Designing a nanobody against a Rhodocyclales cytochrome c

The starting design is a nanobody, a single antibody domain with the binding loops CDR1, CDR2 and CDR3. At the outset, the calculation cannot settle on how it sits against its target, cytochrome c from Rhodocyclales. Every structure and binding effect described here is computed, not measured.

Target sequence: MRKIAIVIGMLAFASLAQGADAGSPQTNYMLHCSGCHGVDGSGSPGAGIPTMVNTLGHFLRVSGGRDFLVQVPGTSQSALPNGAVAELLNWILGKFSPTEIPPGSSPYSEQEVARLRNQPLDDVPAFRAEIVGRLKGIGIVIE

Starting nanobody: QVQLQESGGGLVQPGGSLRLSCAASGTDVSLNPMGWYRQAPGKERELVASIFSDGDTKYAESVEGRFTISRDNVKNTLYLQMNSLKPEDTAMYYCRDIRKKSWGQGTQVTVSS

Co-folded model of the target and the binder:
Amino acid sequence: MRKIAIVIGMLAFASLAQGADAGSPQTNYMLHCSGCHGVDGSGSPGAGIPTMVNTLGHFLRVSGGRDFLVQVPGTSQSALPNGAVAELLNWILGKFSPTEIPPGSSPYSEQEVARLRNQPLDDVPAFRAEIVGRLKGIGIVIE
Amino acid sequence: QVQLQESGGGLVQPGGSLRLSCAASGTDVSLNPMGWYRQAPGKERELVASIFSDGDTKYAESVEGRFTISRDNVKNTLYLQMNSLKPEDTAMYYCRDIRKKSWGQGTQVTVSS
Repeated sequence: MRKIAIVIGMLAFASLAQGADAGSPQTNYMLHCSGCHGVDGSGSPGAGIPTMVNTLGHFLRVSGGRDFLVQVPGTSQSALPNGAVAELLNWILGKFSPTEIPPGSSPYSEQEVARLRNQPLDDVPAFRAEIVGRLKGIGIVIE
Repeated sequence: QVQLQESGGGLVQPGGSLRLSCAASGTDVSLNPMGWYRQAPGKERELVASIFSDGDTKYAESVEGRFTISRDNVKNTLYLQMNSLKPEDTAMYYCRDIRKKSWGQGTQVTVSS
């Protein structure tokens, strides 16, 4: 009886160590993103933080848009490992902008995130303006 | 540190052609969105042409059909072929890694009758 309880206790300690580092995409969004983008993804447009709601998936339609979502400082400079960033971006797109995702779009992968995070984005407004301009060229107007 | 060296400008008559070059270091022209900008006296800098890593290009309406942006990934060099030049194309021309705030010194293009 007591020997079995000790073994269960040791297994429970091992089990407790396994879940803390990965974090769910929802938990990682709340910890790393929601402070600026809000729990509902609405952003703070008056403070220069655009909404993601019904908008973000459009970025996947034009050259540079997919790269931009990884390279923005909030994403690229987070403490999250690359696999967690990929899962987080896929979750954000499905959560806040599912109807705007182009048919046949691939989910982000760890390898793609790793490659893109090595290319720092110093002039976020200038790069975003290129993407917004390309979207306007295909009839999609966003702010 | 991105460094950009523009060259190939000069004086040309209307209808003439020039090819601008931009030797880049500290950025890879095959991996980063690159662009040509121009600034005429008394005007703001404007985008002339851009090329993204996938080869997608965009041109200002005023130059579409006359100018061609290209790159040589081996030489890490960006080009702007300018044909059918007009006096309105007179400006200082700059290349840029669009992700970065740095600018080169520019190269002057003057189109005069």

Residues are numbered sequentially along each chain, not by an antibody numbering scheme. Each trial makes one or more substitutions in the template, meaning the best design so far, and is compared with it.

1. What does an added hydroxyl do in CDR2, with Phe52Tyr? It is predicted to impair binding. Tyrosine keeps the aromatic ring and can also form hydrogen bonds, but neither version of the nanobody is reliably placed on the target, so no contact explains the loss. The template keeps Phe52.

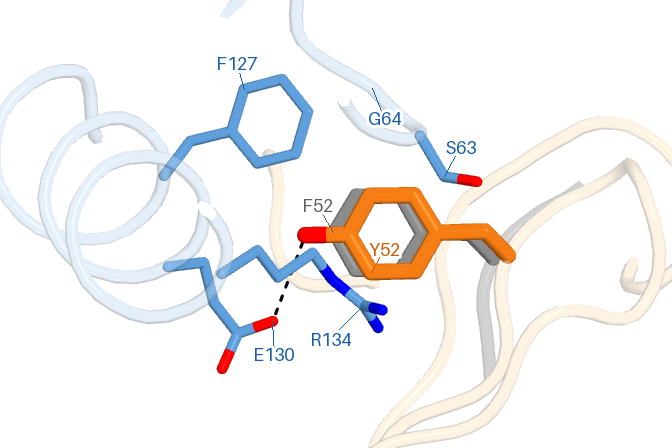
Phe52Tyr near target Ser63, Gly64, Phe127, Glu130 and Arg134, with the old side chain in gray, the new one in orange and the target's residues in blue. Only one of the repeated predictions is pictured each time, with dashes for its possible hydrogen bonds; the text follows the consensus of the predictions, so the two can differ.

2. How about Lys58Asn, which trades a long, positive CDR2 side chain for a short, neutral one? The variant scores below the template. Its position on the target is as uncertain as before, leaving the cause open, and the substitution is set aside.

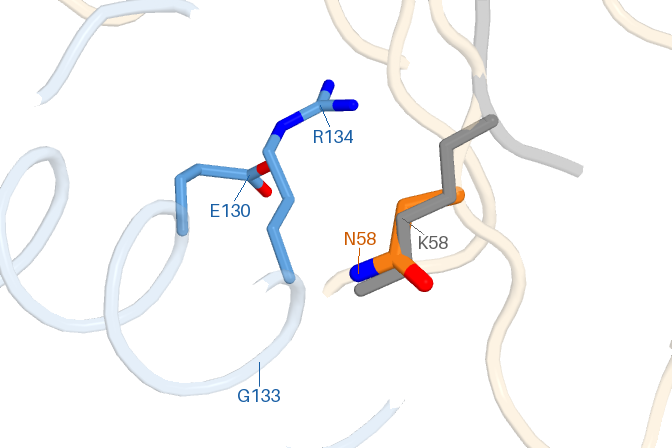
Lys58Asn beside target Glu130, Gly133 and Arg134.

3. Can CDR3 take a charge in place of a hydrocarbon, with Ile98Arg? Predicted affinity is lower. Losing a compact hydrophobic side chain may be the cost, though there is no dependable arrangement of the complex in which to check. Ile98 stays.

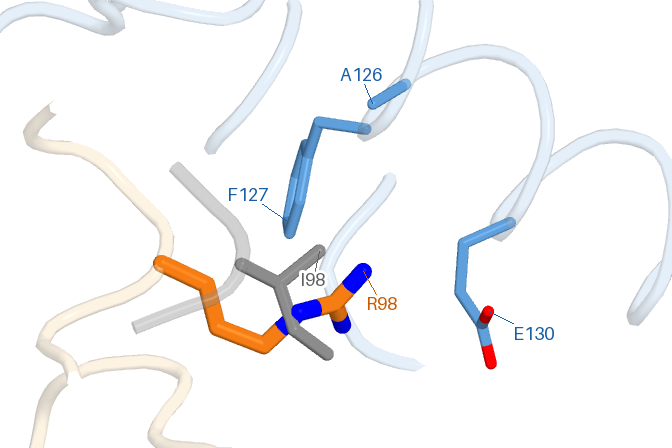
Ile98Arg beside target Ala126, Phe127 and Glu130.

4. Does it matter where a CDR1 side chain branches, as in Leu31Ile? Predicted binding is essentially unchanged. The leucine belongs to a design with no settled placement, and the isoleucine makes no consistent contact with the target, which may be why the swap matters so little. The template keeps Leu31.

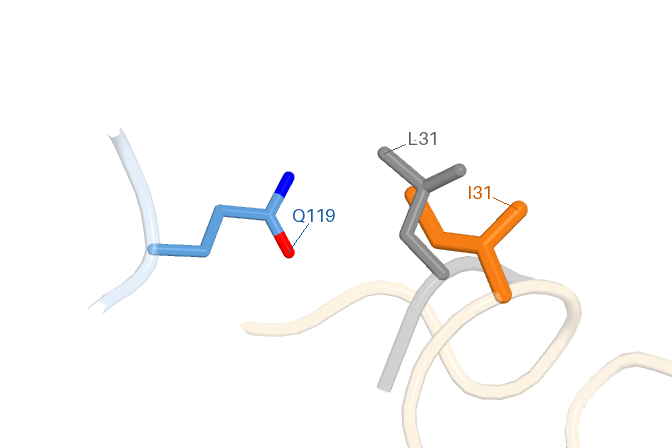
Leu31Ile, shown with target Gln119.

5. What happens when Asp56Asn and Lys58Asn in CDR2 are combined with Lys100Arg in CDR3? The modelled interaction gets stronger, and the previously unplaced nanobody now has a defined site. Its Asn56 hydrogen-bonds to target Ser63 and, through its own backbone, to target Arg134, against which Asn58 also rests. In CDR3, Arg100 lies against target Pro120 and forms a salt bridge with target Asp122.

Removing the charge at 58 could ease the approach to Arg134, while arginine's broad, positive tip suits an aspartate. Yet Lys58Asn alone was disfavored, and no single substitution can take the credit here. All three enter the template.

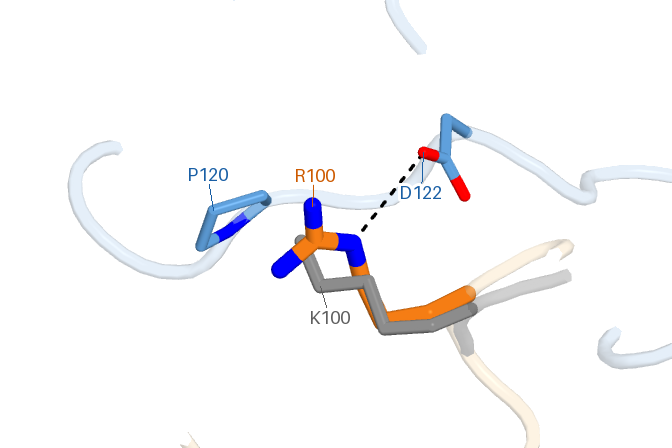
Lys100Arg beside target Pro120 and Asp122.

6. Could an acid stand in for the ring at 52, with Phe52Glu? The calculation strongly disfavors it. In the template, Phe52 nestles against target Ser63, Gly64, Phe127, Glu130 and Arg134, whereas the variant has no reliable placement. Glutamate probably fails to replace the ring's broad contact surface, and it would bring a negative charge near Glu130. Phe52 is retained.

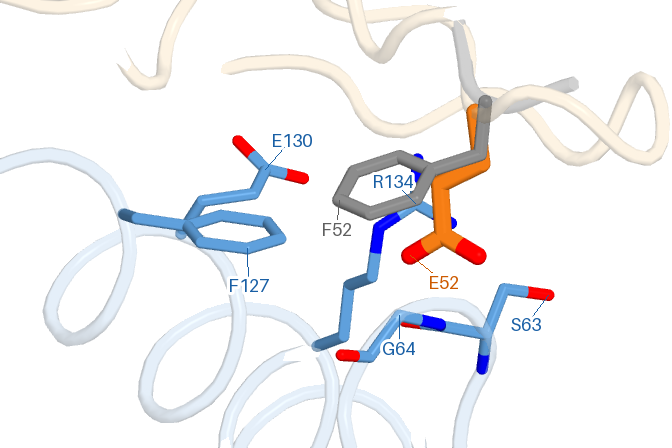
Phe52Glu, with the variant laid onto the earlier design's pose, among target Ser63, Gly64, Phe127, Glu130 and Arg134.

7. What follows from Ser50Gly in CDR2 together with Arg99Ser and Lys101Arg in CDR3? Predicted affinity is far lower, and the docking becomes uncertain. The template's Ser50 hydrogen-bonds to target Glu130 and Arg134. Its Arg99 lies along target Gln119, Leu121 and Phe127, hydrogen-bonds to the backbone of Pro120, and pairs backbone to backbone with Asp122 and Asp123. Its Lys101 touches those same aspartates and makes a backbone hydrogen bond to Asp122.

Glycine removes a hydroxyl, and serine lacks arginine's reach. Either could be costly, but their effects cannot be separated from that of Lys101Arg. None is kept.

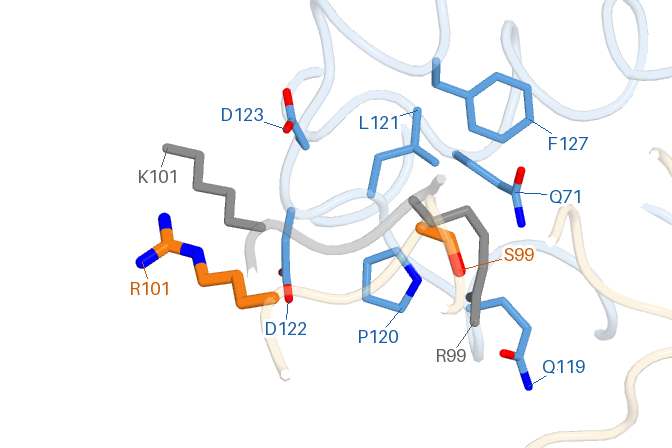
Arg99Ser and Lys101Arg with target Gln71, Gln119, Pro120, Leu121, Asp122, Asp123 and Phe127.

8. Is leucine interchangeable with isoleucine in CDR3, as in Ile98Leu? This substitution is predicted to impair binding. The nanobody's Ile98 fits against Ala126 and Phe127 on a target helix, and with leucine the complex loses its defined arrangement. Both side chains are hydrophobic and equal in size, so shape is the likely difference. Ile98 remains.

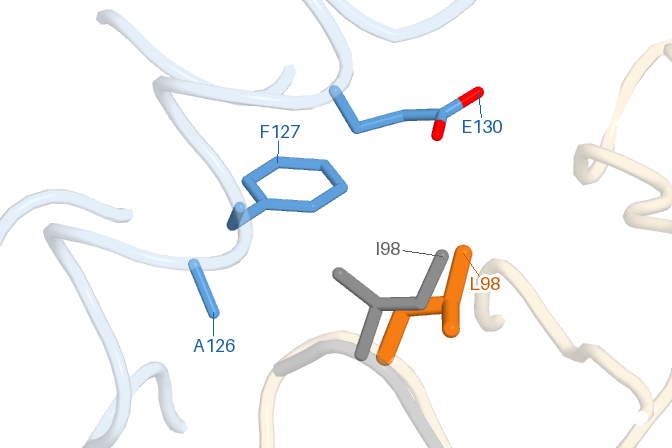
Ile98Leu beside target Ala126, Phe127 and Glu130.

9. Suppose the aromatic rings are redistributed, with Phe52Asn, Asn58Phe and Arg100Phe? The variant scores far below the template and can no longer be placed with confidence. It gives up the ring that contacts target Phe127 and Gly64, the small amide beside target Arg134, and the charge that pairs with target Asp122. The new rings apparently do not compensate, although each substitution's share of the loss is unknown. All are discarded.

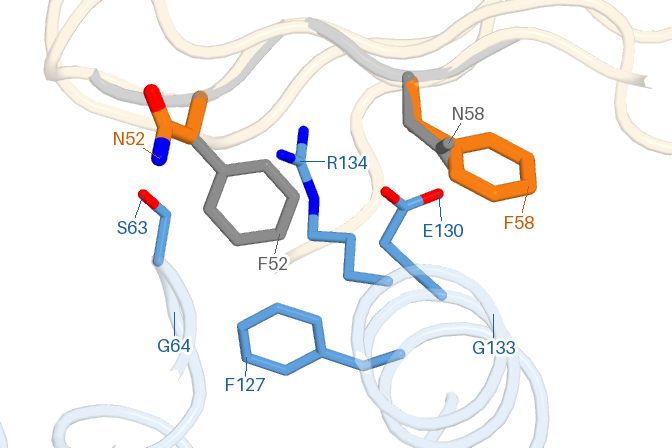
Phe52Asn and Asn58Phe, with the variant laid onto the earlier design's pose, near target Ser63, Gly64, Phe127, Glu130, Gly133 and Arg134.

10. How does the nanobody fare with Asn56Glu and Thr57Gln in CDR2, plus Arg96Tyr in CDR3? The modelled interaction gets much weaker. In the template, Asn56 hydrogen-bonds to target Ser63 and Arg134, Thr57 only grazes Arg134, and Arg96 forms a salt bridge with target Asp123. The variant finds no settled position. Tyrosine cannot supply that salt bridge, and glutamate cannot donate a side-chain hydrogen bond as asparagine can, but neither explanation is tested alone. The template is unchanged.

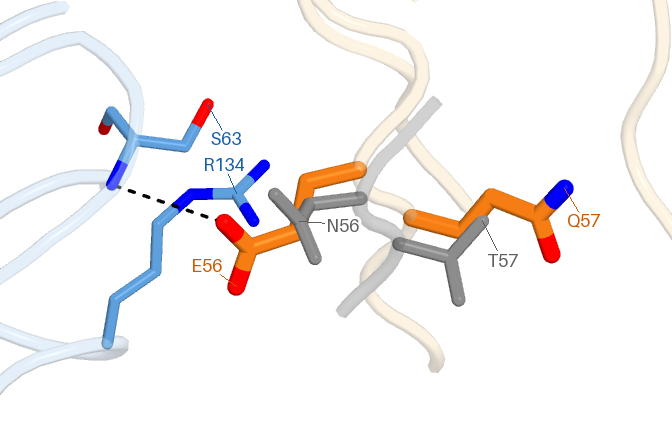
Asn56Glu and Thr57Gln beside target Ser63 and Arg134.

11. What if one positive side chain replaces another, with Arg96Lys? It is predicted to improve binding greatly. Both residues form a salt bridge with target Asp123, so the contacts do not explain the size of the gain. Lysine's smaller tip may fit more easily while preserving the charge pair. Lys96 joins the template.

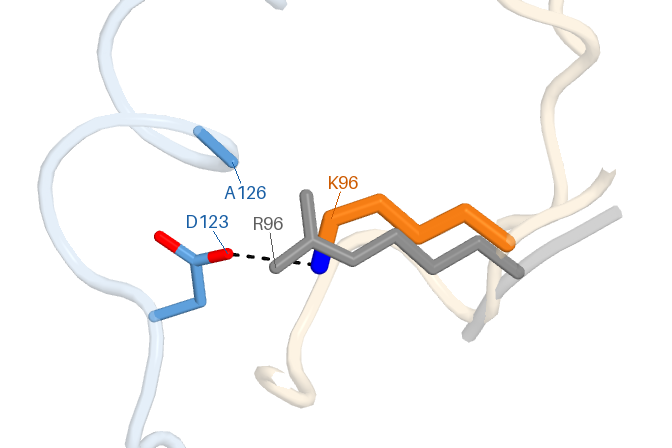
Arg96Lys beside target Asp123 and Ala126.

12. With Lys96 in place, what does Ile98Leu do? The calculation disfavors it again. Ile98 now contacts target Ala126, Phe127 and Glu130, while leucine keeps only the contact with Glu130. This suggests that isoleucine's branch, closer to the backbone, fits the nonpolar part of the helix better, and Ile98 is kept.

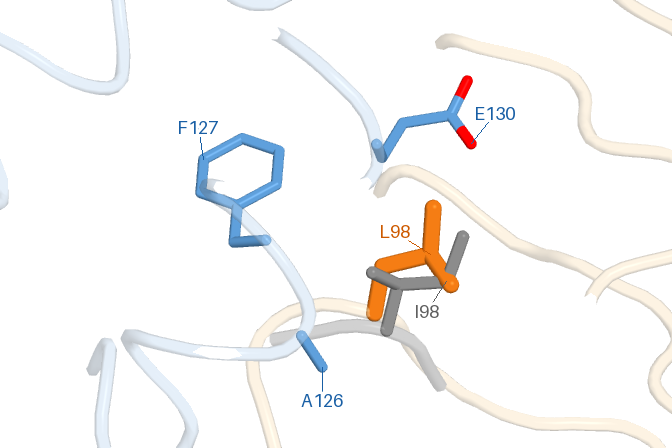
Ile98Leu with target Ala126, Phe127 and Glu130.

13. And what does Phe52Tyr do in the present template? Predicted affinity is higher. Like phenylalanine, tyrosine rests against target Ser63, Gly64 and Phe127. It gives up contact with Glu130 and Arg134 but gains a hydrogen bond to target Asp67, while the nanobody's Ser50 and framework residue Leu47 now press against Glu130.

The same substitution was disfavored in trial 1. A plausible inference is that the hydroxyl helps only once the rest of the interface holds the ring within reach of Asp67. Tyr52 is carried forward.

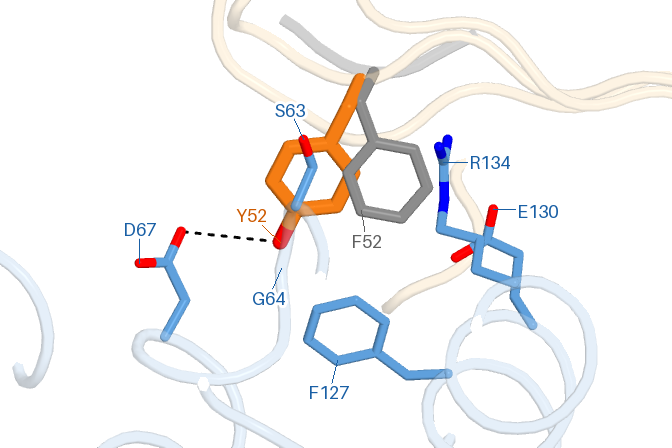
Phe52Tyr among target Ser63, Gly64, Asp67, Phe127, Glu130 and Arg134.

14. What comes of pairing Ser53Thr in CDR2 with Lys101Leu in CDR3? The pair scores above the template. Neither serine nor threonine at 53 touches the target consistently. Leu101, like the lysine before it, lies against target Asp122 and Asp123 and makes a backbone hydrogen bond to Asp122. A positive charge at 101 therefore seems dispensable, even beside these acids. The contacts do not reveal why the pair helps or which member is responsible, and both enter the template.

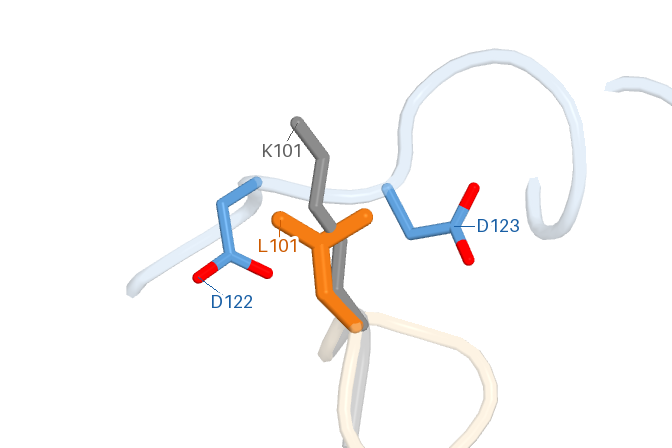
Lys101Leu beside target Asp122 and Asp123.

15. What is the effect of Ser50Gly and Asp54Gly in CDR2, along with Arg99Tyr in CDR3? Together they are predicted to impair binding severely, and the nanobody's placement becomes unreliable. The glycines remove side chains from Ser50, which hydrogen-bonds to target Glu130, and Asp54, which hydrogen-bonds to target Ser63. They may also loosen the loop. Tyrosine replaces the flexible arginine that follows the target from Gln119 to Asp123 and reaches Phe127. As in trial 7, positions 50 and 99 change together, so neither can be singled out. The template stands.

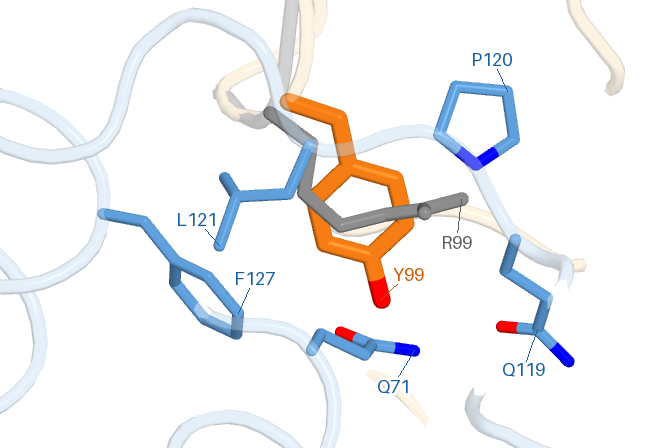
Arg99Tyr, with the variant laid onto the earlier design's pose, near target Gln71, Gln119, Pro120, Leu121 and Phe127.

The best design overall comes from trial 14 and carries Phe52Tyr, Ser53Thr, Asp56Asn, Lys58Asn, Arg96Lys, Lys100Arg and Lys101Leu. Its predicted binding is far stronger than that of the starting design, and its interface is modelled with confidence.

Final nanobody: QVQLQESGGGLVQPGGSLRLSCAASGTDVSLNPMGWYRQAPGKERELVASIYTDGNTNYAESVEGRFTISRDNVKNTLYLQMNSLKPEDTAMYYCKDIRRLSWGQGTQVTVSS

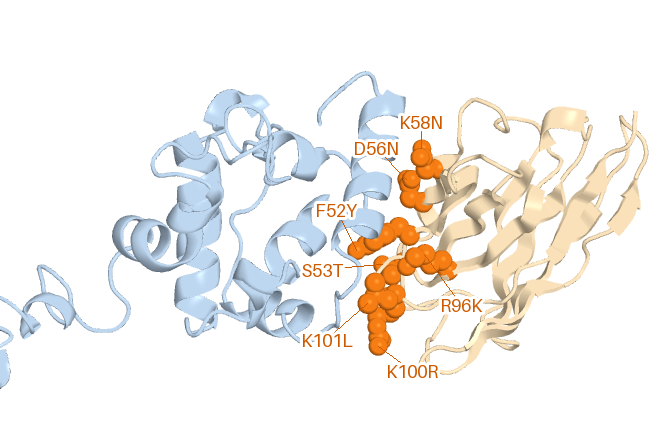
The whole final complex, with the target in pale blue, the nanobody in pale orange and the side chains that differ from the start as orange spheres.

What does this target want from a binder? The predictions favor a CDR3 that runs along the target loop from Gln119 to Asp123, with Lys96 pairing with target Asp123 and Arg100 with target Asp122. Between them, Ile98 supplies a branched hydrophobic side chain for target Ala126 and Phe127, and Arg99 offers both a long side chain and backbone hydrogen bonds. Position 101 holds on through its backbone and accepts leucine.

In CDR2, the predictions favor an aromatic ring at 52, with tyrosine reaching target Asp67 once the surrounding interface is established. Small polar residues accompany it: Ser50 at target Glu130, Asp54 and Asn56 at target Ser63, and Asn56 and Asn58 at target Arg134. The evidence for these comes from contacts and grouped substitutions, so it is less direct.

The calculation argues against glutamate at 52, leucine or arginine at 98, and arginine in place of lysine at 96. It also disfavors combinations that strip away the small hydrogen-bonding side chains of CDR2 or the positive charges at 96, 99 and 100.